Designing a small helical binder for an ester cyclase

How can a small protein grip a surface that is part grease and part bare backbone? This site, on an ester cyclase from Alphaproteobacteria, mixes aromatic rings, leucines and methionines with glycine-rich loops. Nonpolar groups are best shielded from water, while any backbone group that becomes buried needs a new hydrogen-bond partner. Every structure and binding effect here comes from computation, with nothing measured.

The target sequence: MTAMSTAQPTKDDELATIWGKWIAMCNGDLAIAGQIIAPDYKLHMSPLGGEDLSIYAGPDGMAGWIGQLHAAIDPFVFEVQVQPLFGEGMIAGRWLASGTYKGGFPGAKAKPGTAIRFAGADFLRVENGKVREYWLSADQLDLLRQLGMMG

The starting binder: SKKKKKAFYLFFAAMLLYQAKEILKNLVERIESGDGSVSEEEIREALRQADQLIDSAREILREVANS

Structure prediction before any mutation:
């Protein structure tokens, strides 16, 4: 199939578009959540496994999650580190997040102005053109260490 | 929202407590192996680390309780 085709985008083209918007949302454009997050979206996080994260359901939940991070870290920038993989409605991508701690995180011993840098991987299940589920595998302990909360 | 903000911080408190528990669990497993692989200095450092993690989690919980 040539690049001159006017056919509908492939499934991978759709997933790539969603991934781009996902990264833009993570970078602080929270209005994107209403465009790409399903109403019954669920957030999954390790290491606790059994945590009830239903408060982060749906677009408002996702926007709230990202917004909390930006409240603590500003600037806060996500850069794609590994080109995402697509398959069976899944997106798997790896990012590097960096920024500057603003202060105000309970228990943090780091001073405002402390540089923040940590990485992670996102696994997104896409259904009907929207992100339905998100498995977050981020180095949150590295973040907490940089905030001076681990000794 | 206030509710989402509390949930956000409680997640990080749980992560700190999880890490403290893993440190203590690993230390116990090494001691119980009986091969002499753990020194007094290593025990002291592990306990200090776990104590610090627990203190940080308690500070978060205090802030959440007062919000």
């Amino acid at each position: 199939m040539t690049a001159m085709s006017t056919a509908q985008p492939t499934k991978d083209d759709e997933l790539a578009t969603i991934w781009g918007k996902w990264i833009a949302m993570c970078n602080g454009d929270l209005a994107i959540a209403g465009q790409i997050i399903a109403p019954d979206y669920k957030l999954h996080m390790s290491p606790l496994g059994g945590e009830d994260l239903s408060i982060y359901a749906g677009p408002d939940g996702m926007a709230g999650w990202i917004g909390q991070l930006h409240a603590a870290i500003d600037p806060f920038v996500f850069e794609v580190q590994v080109q995402p993989l697509f398959g069976e409605g899944m997106i798997a991508g790896r990012w590097l997040a960096s920024g500057t701690y603003k202060g105000g995180f309970p228990g943090a011993k780091a001073k405002p102005g402390t540089a923040i840098r940590f990485a992670g991987a996102d696994f997104l299940r896409v259904e009907n053109g929207k992100v339905r589920e998100y498995w977050l595998s981020a180095d949150q302990l590295d973040l907490l260490r940089q905030l001076g909360m681990m000794g | 929202s206030k509710k989402k903000k509390k949930a956000f911080y409680l997640f990080f408190a749980a992560m700190l407590l999880y890490q403290a528990k893993e440190i203590l669990k690993n230390l116990v497993e090494r001691i119980e192996s009986g091969d002499g692989s753990v020194s007094e200095e290593e025990i002291r450092e592990a306990l200090r680390q776990a104590d610090q993690l627990i203190d940080s989690a308690r500070e978060i919980l205090r802030e959440v309780a007062n919000s």

This 67-residue minibinder meets the target with two helices and serves as our first lead. Each round edits the current lead and is compared with it.

Round 1. What's F8N likely to do to binding?

Result: Likely diminish it sharply. The binder's Phe8, in the first helix, rests against the target's Trp65, Gln68 and Leu69 and makes a backbone hydrogen bond to Tyr56. With asparagine, the binder finds no reliable placement. A small polar amide is presumably a poor substitute for a ring among such nonpolar neighbours.

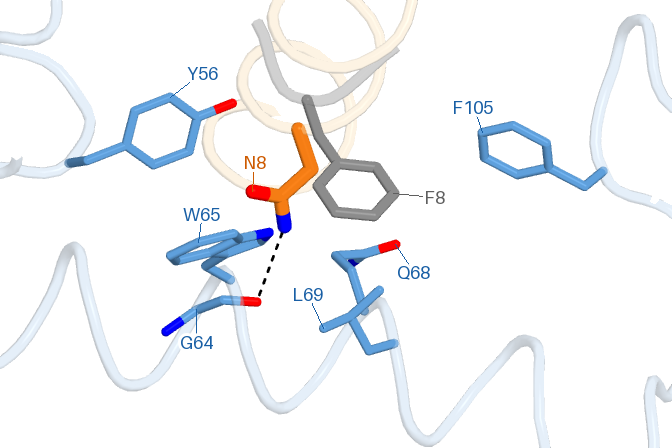
F8N beside the target's Tyr56, Trp65, Gln68 and Leu69, with the old side chain gray, the new one orange and target residues blue. Here and below, any dashes link polar atoms that lie close in one sampled model; the text counts only contacts that most of the models share.

Round 2. If you tried F8T, what outcome for binding would you anticipate?

Result: A steep predicted decline. Again the model cannot seat the binder with confidence. Threonine offers a methyl group, but probably lacks the reach to cover the target's Trp65 and Leu69, and its branching near the backbone is awkward in a helix.

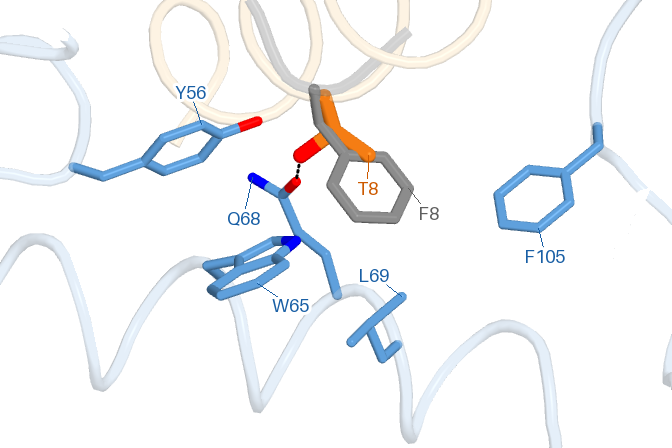
F8T near the target's Trp65, Gln68 and Leu69.

Round 3. Would you rate F12G as positive, negative or null for affinity?

Result: Strongly negative, most likely. The binder's Phe12, one turn beyond Phe8, touches the target's Phe105, Gln140 and Leu144. Glycine removes that side chain and tends to loosen helices. Either effect could explain why no dependable complex emerges.

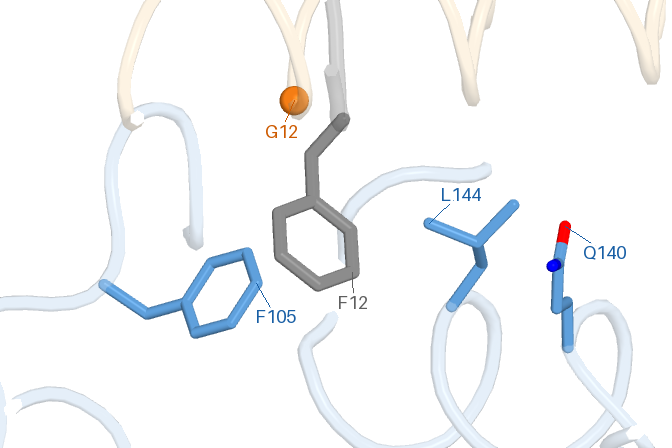
F12G with the target's Phe105, Gln140 and Leu144.

Round 4. Which word fits the K4H/F8H/L53Y variant's binding, stronger or weaker?

Result: Much weaker, by prediction. In the lead, the binder's Lys4 lies along the target's Ile55, and its Leu53, in the second helix, meets the target's Met150. The variant's position is uncertain. Histidine is smaller and more polar than phenylalanine, making position 8 a suspect, but the three edits cannot be separated.

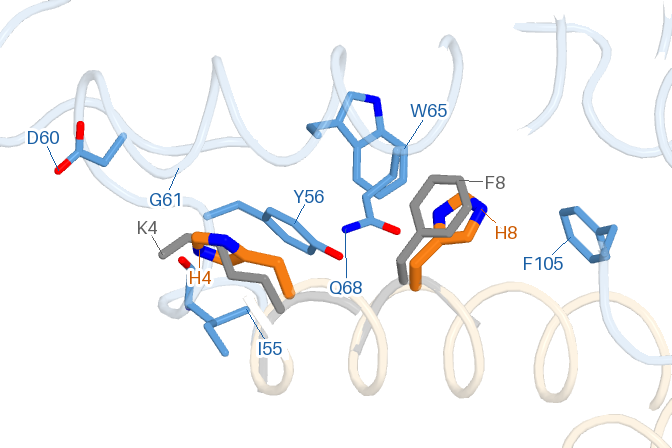
F8H and K4H, laid onto the earlier design's pose, near the target's Ile55, Tyr56 and Trp65.

Round 5. What would you expect if A7V/F8T/M15V were applied to the binder?

Result: Expect weaker binding, likely. Besides losing Phe8, the binder changes Ala7, beside the target's Ile55 and Tyr56, and Met15, against its Gln140 and Leu141. All three replacements branch near the backbone, which may strain the helix. The predicted drop is milder than with F8T alone, though with no trustworthy arrangement to inspect, we cannot say why.

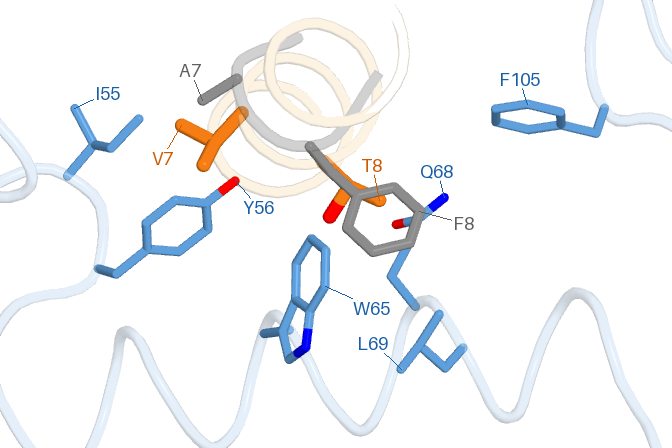
F8T and A7V beside the target's Ile55, Tyr56 and Trp65.

Round 6. What's E59A likely to do to binding?

Result: Likely enhance it. The binder's Glu59, in the second helix, sits against the target's Gly107; alanine only grazes Pro106 and Gly107. Elsewhere, the binder's Phe11 picks up the target's Leu48. Alanine favors helices, and removing a carboxylate that has no evident partner may let the loop settle more comfortably. E59A joins the current lead.

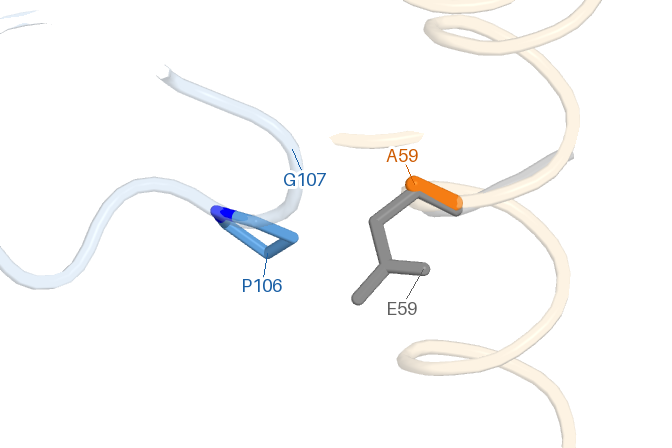
E59A next to the target's Pro106 and Gly107.

Round 7. If you tried K5S, what would you anticipate for binding?

Result: A large decline, as modelled. The binder's Lys5, near the start of the first helix, leans on the target's Gln68. With serine, no convincing complex forms. A long, positively charged side chain may matter here, although that modest contact hardly accounts for so large a change.

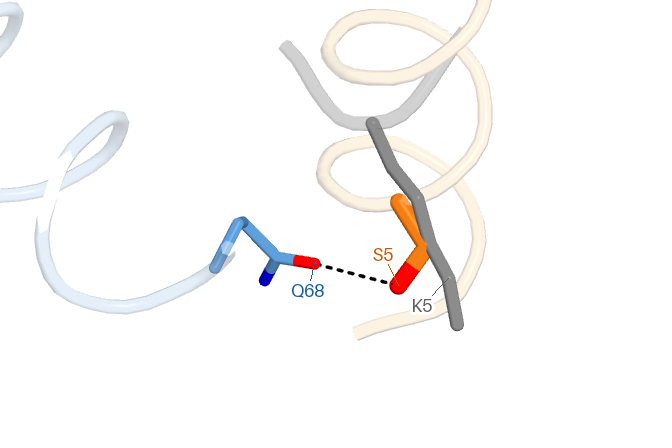
K5S beside the target's Gln68.

Round 8. Is F12V positive, negative or null for affinity?

Result: Very negative, most likely. Valine keeps binder position 12 nonpolar, yet the binder has no well-defined position. Being greasy is apparently insufficient: the side chain probably has to span the space between the target's Phe105 and Leu144.

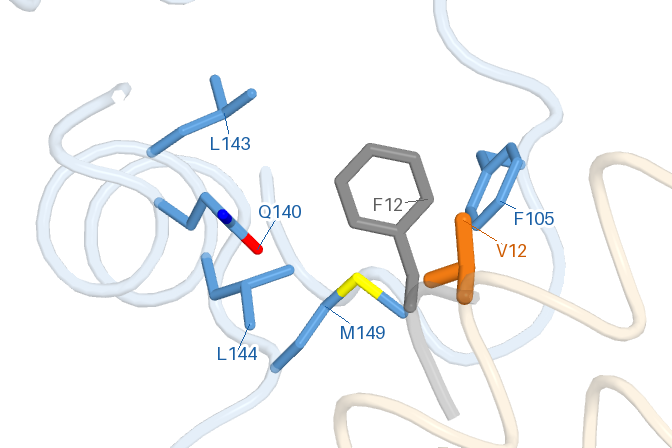
F12V among the target's Phe105, Gln140, Leu144 and Met149.

Round 9. Would you call the Q52E/S56A/A59E variant's binding stronger or weaker?

Result: Far weaker, in the prediction. In the lead, the binder's Gln52 touches the target's terminal Gly151, and its Ser56 hydrogen-bonds to the backbone of Met149. The variant cannot be placed reliably. It removes that hydroxyl, adds negative charge near the target's chain end and reverses the gain at position 59. Each could contribute, though the starting design docked with Glu59 present.

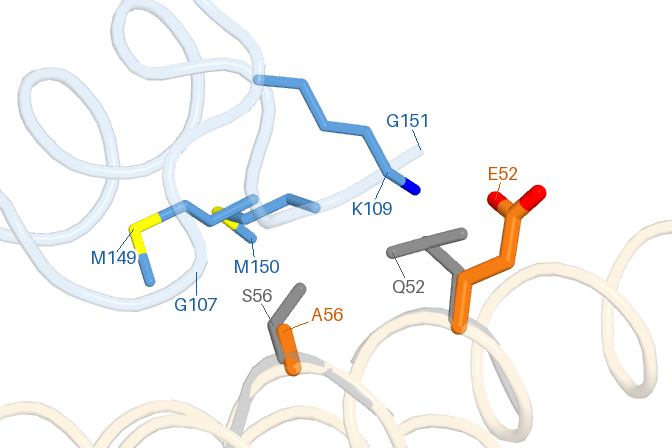
Q52E and S56A, laid onto the earlier design's pose, near the target's Met149, Met150 and Gly151.

Round 10. What would you expect from F12I against the target?

Result: Expect much weaker binding, likely. Isoleucine is larger than valine, but the model still settles on no clear binding mode. The target's Phe105, Gln140 and Leu144 seem to suit a broad, flat ring better than a branched chain.

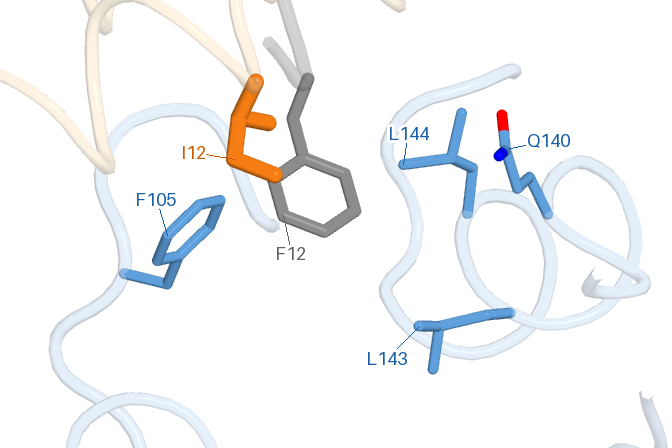
F12I facing the target's Phe105, Gln140 and Leu144.

Round 11. What's K5R/A7R/Q19V likely to do to binding?

Result: Likely enhance it. The binder's Arg5 keeps the contact with the target's Gln68. Where Ala7 touched only the target's Tyr56, Arg7 also lies along Ile55 and hydrogen-bonds to the backbone of Gly49 and Asp52. Val19 nestles against the target's Leu141, which Gln19 merely brushed. The binder's Phe11 trades the target's Leu48 for Gly49, which Ala14 now meets too.

Arginine's several hydrogen-bond donors suit exposed loop carbonyls, and valine suits a leucine neighbour. Both are plausible contributors, but neither is isolated. All three edits enter the current lead.

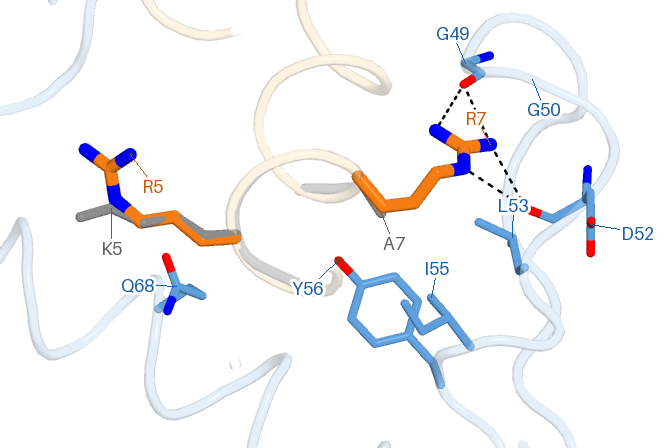
A7R and K5R with the target's Gly49, Asp52, Ile55, Tyr56 and Gln68.

Round 12. If you tried F12I on this updated lead, what outcome would you anticipate?

Result: A severe predicted decline. As before, the binder's placement becomes doubtful. The added loop contacts apparently cannot compensate for losing the ring against the target's Phe105 and Leu144.

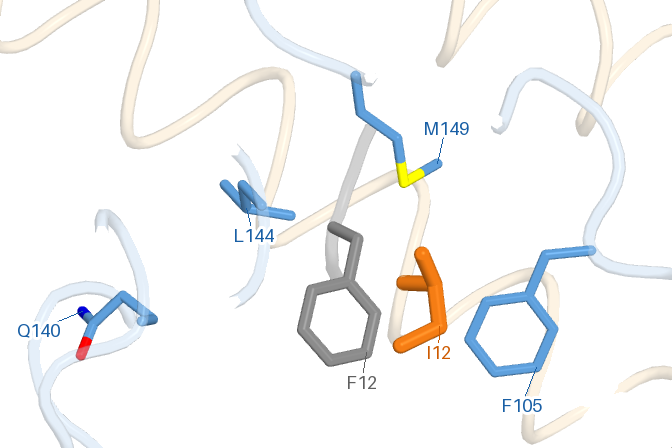
F12I near the target's Phe105, Gln140, Leu144 and Met149.

Round 13. How would you rate R7K/Q52S/L53V for affinity: positive, negative or null?

Result: Heavily negative, most likely. The binder's Lys7 keeps the hydrogen bond to the target's Asp52 backbone but loses the one to Gly49. The binder's Gln52 had hydrogen-bonded to the target's Lys109 and rested on Met150 and Gly151; serine scarcely reaches Lys109 or Gly151. Val53 still meets the target's Met150.

Elsewhere, the binder's Phe11 and Phe12 slip off the target's Gln140, and Phe11 off Gly49. New contacts appear, including a hydrogen bond from the binder's Gln49 to the target's Met150 backbone, but seem not to compensate. Shorter side chains may loosen both ends of the interface, though no single edit can be blamed.

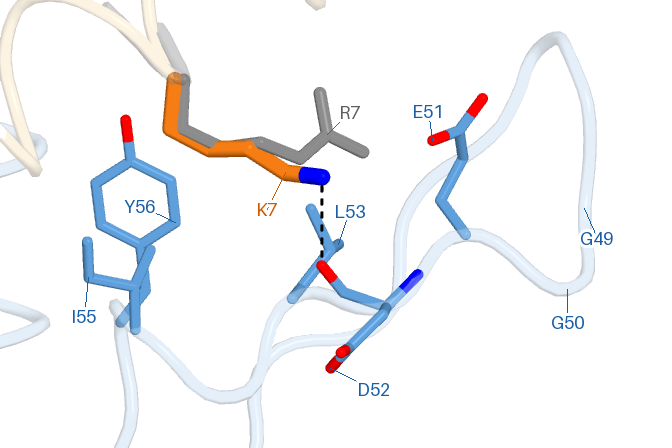
R7K beside the target's Gly49, Asp52, Ile55 and Tyr56.

Round 14. Is the M15D variant's binding stronger or weaker?

Result: Predicted to be far weaker. The binder's Met15 fits among the target's Leu48, Gln140 and Leu141. Aspartate leaves the complex unresolved, plausibly because a short, charged group would have to shed its water beside leucines that offer nothing in return.

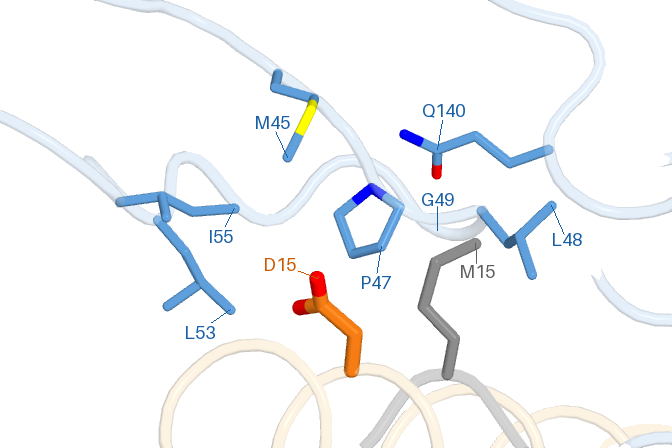
M15D near the target's Met45, Leu48 and Gln140.

Round 15. What would you expect if I60L were applied to the binder?

Result: Expect stronger binding, probably. The binder's Ile60, in the second helix, touches the target's Pro106 and Met149. Leucine keeps both and reaches Phe105. The binder's Phe8 also gains that ring, and Lys4 gains the target's Gly61. Moving the branch outward probably completes the nonpolar cluster, and leucine sits more readily in a helix. I60L is carried forward.

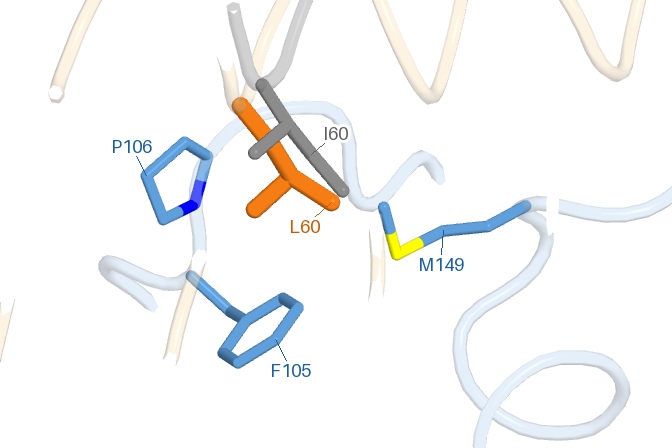
I60L against the target's Phe105, Pro106 and Met149.

Round 16. What's K4Q/E29Y/S56A likely to do to binding?

Result: Likely diminish it greatly. The binder's Lys4 contacted the target's Ile55, Tyr56 and Gly61, with a backbone hydrogen bond to Tyr56; Gln4 touches Gly64 instead. Ala56 stays against the target's Met149 but cannot keep serine's hydrogen bond. Binder position 29 makes no lasting contact either way.

The unedited Arg7 also loses its bonds to the target's backbone at Gly49, Gly50 and Asp52, while the binder's Phe11 and Ala14 pick up Pro47, and Met15 picks up Leu144. The first helix seems to shift, giving up polar anchors, though which edit drives this is unclear.

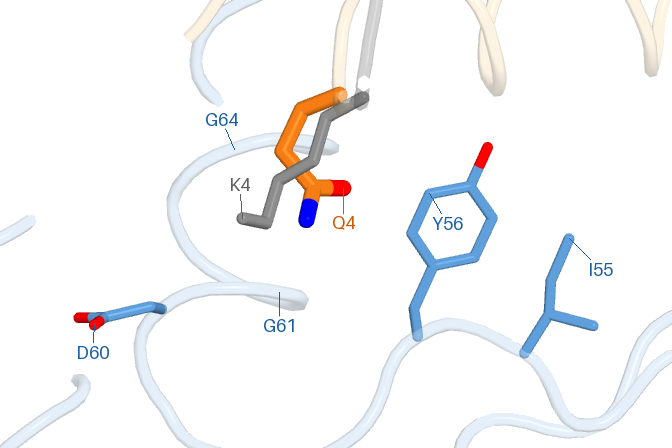
K4Q with the target's Ile55, Tyr56, Gly61 and Gly64.

Round 17. If you tried R48I, what would you anticipate for binding?

Result: Essentially no predicted change. The binder's Arg48, in the second helix, only skims the target's Gly151, and isoleucine makes no persistent contact. So peripheral a position apparently has little to lose. The current lead keeps arginine.

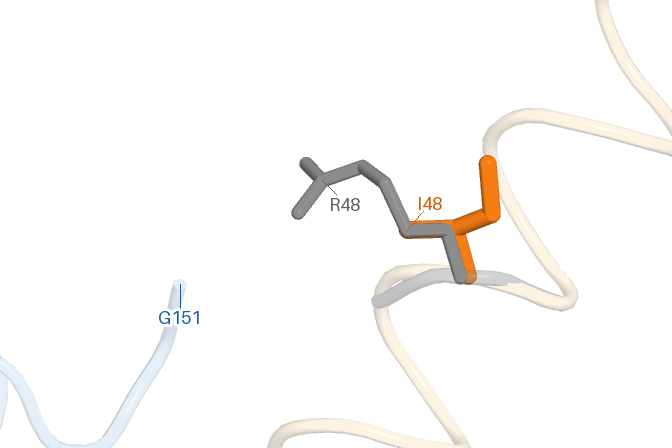
R48I near the target's Gly151.

Round 18. Would you rate K21Q as positive, negative or null for affinity?

Result: Negative, most likely. Neither lysine nor glutamine at binder position 21, in the first helix, steadily touches the target. Elsewhere, the binder's Asp55 gains a salt bridge with the target's Lys109, and Lys4 loses the target's Gly61. These small shifts do not explain the decline, and the lead keeps Lys21.

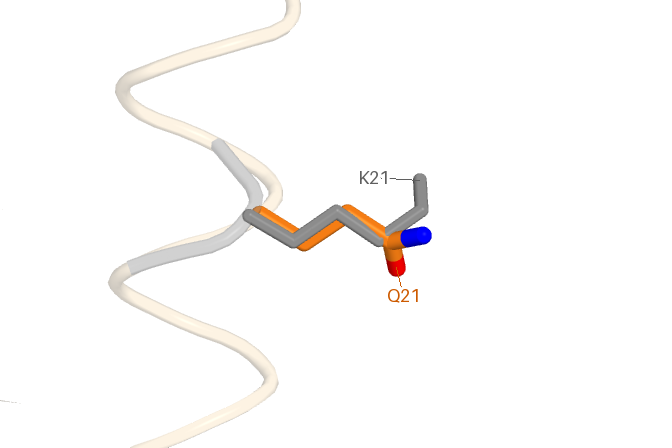
K21Q, with no target residue close enough to be drawn.

The best design overall is the lead from round 15, carrying K5R/A7R/Q19V/E59A/I60L. It is predicted to bind far better than the start, with a confidently modelled interface.

Its sequence: SKKKRKRFYLFFAAMLLYVAKEILKNLVERIESGDGSVSEEEIREALRQADQLIDSARALLREVANS

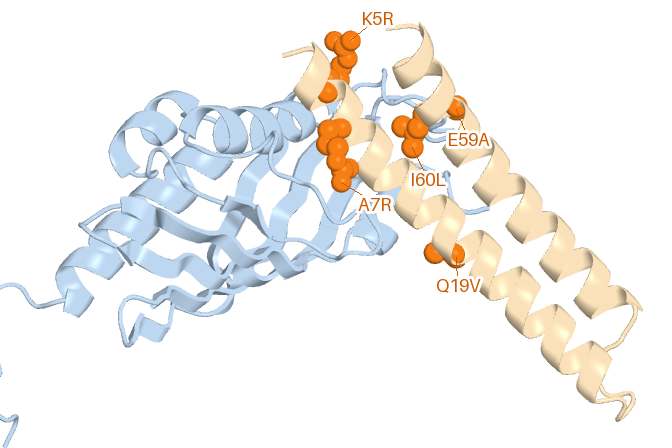
The whole final complex, with the target pale blue, the binder pale orange and the side chains that differ from the start as orange spheres.

So what does this target want? The predictions favor a nonpolar core on the binder's first helix: Phe8 against the target's Trp65, Leu69 and Phe105, Phe12 between Phe105 and Leu144, and Met15 among Leu48, Gln140 and Leu141. The binder's Tyr9, Phe11, Leu16 and Tyr18 extend that surface, though they were never varied.

Around the core, the predictions favor long, basic side chains at binder positions 4, 5 and 7, with Arg7 bonding to the target's loop backbone, and a compact valine at 19. On the second helix, they favor alanine at 59 and leucine at 60, and they lean toward keeping Gln52, Leu53 and the Ser56 hydroxyl beside the target's tail. The choices at 4, 7, 19, 52, 53 and 56 are less certain, since those positions changed only in combination.

The predictions argue against smaller or polar replacements for Phe8, small or branched aliphatic ones for Phe12, aspartate at 15, serine at 5 and glutamate at 59. They also favor keeping Lys21, even though it has no steady contact with the target.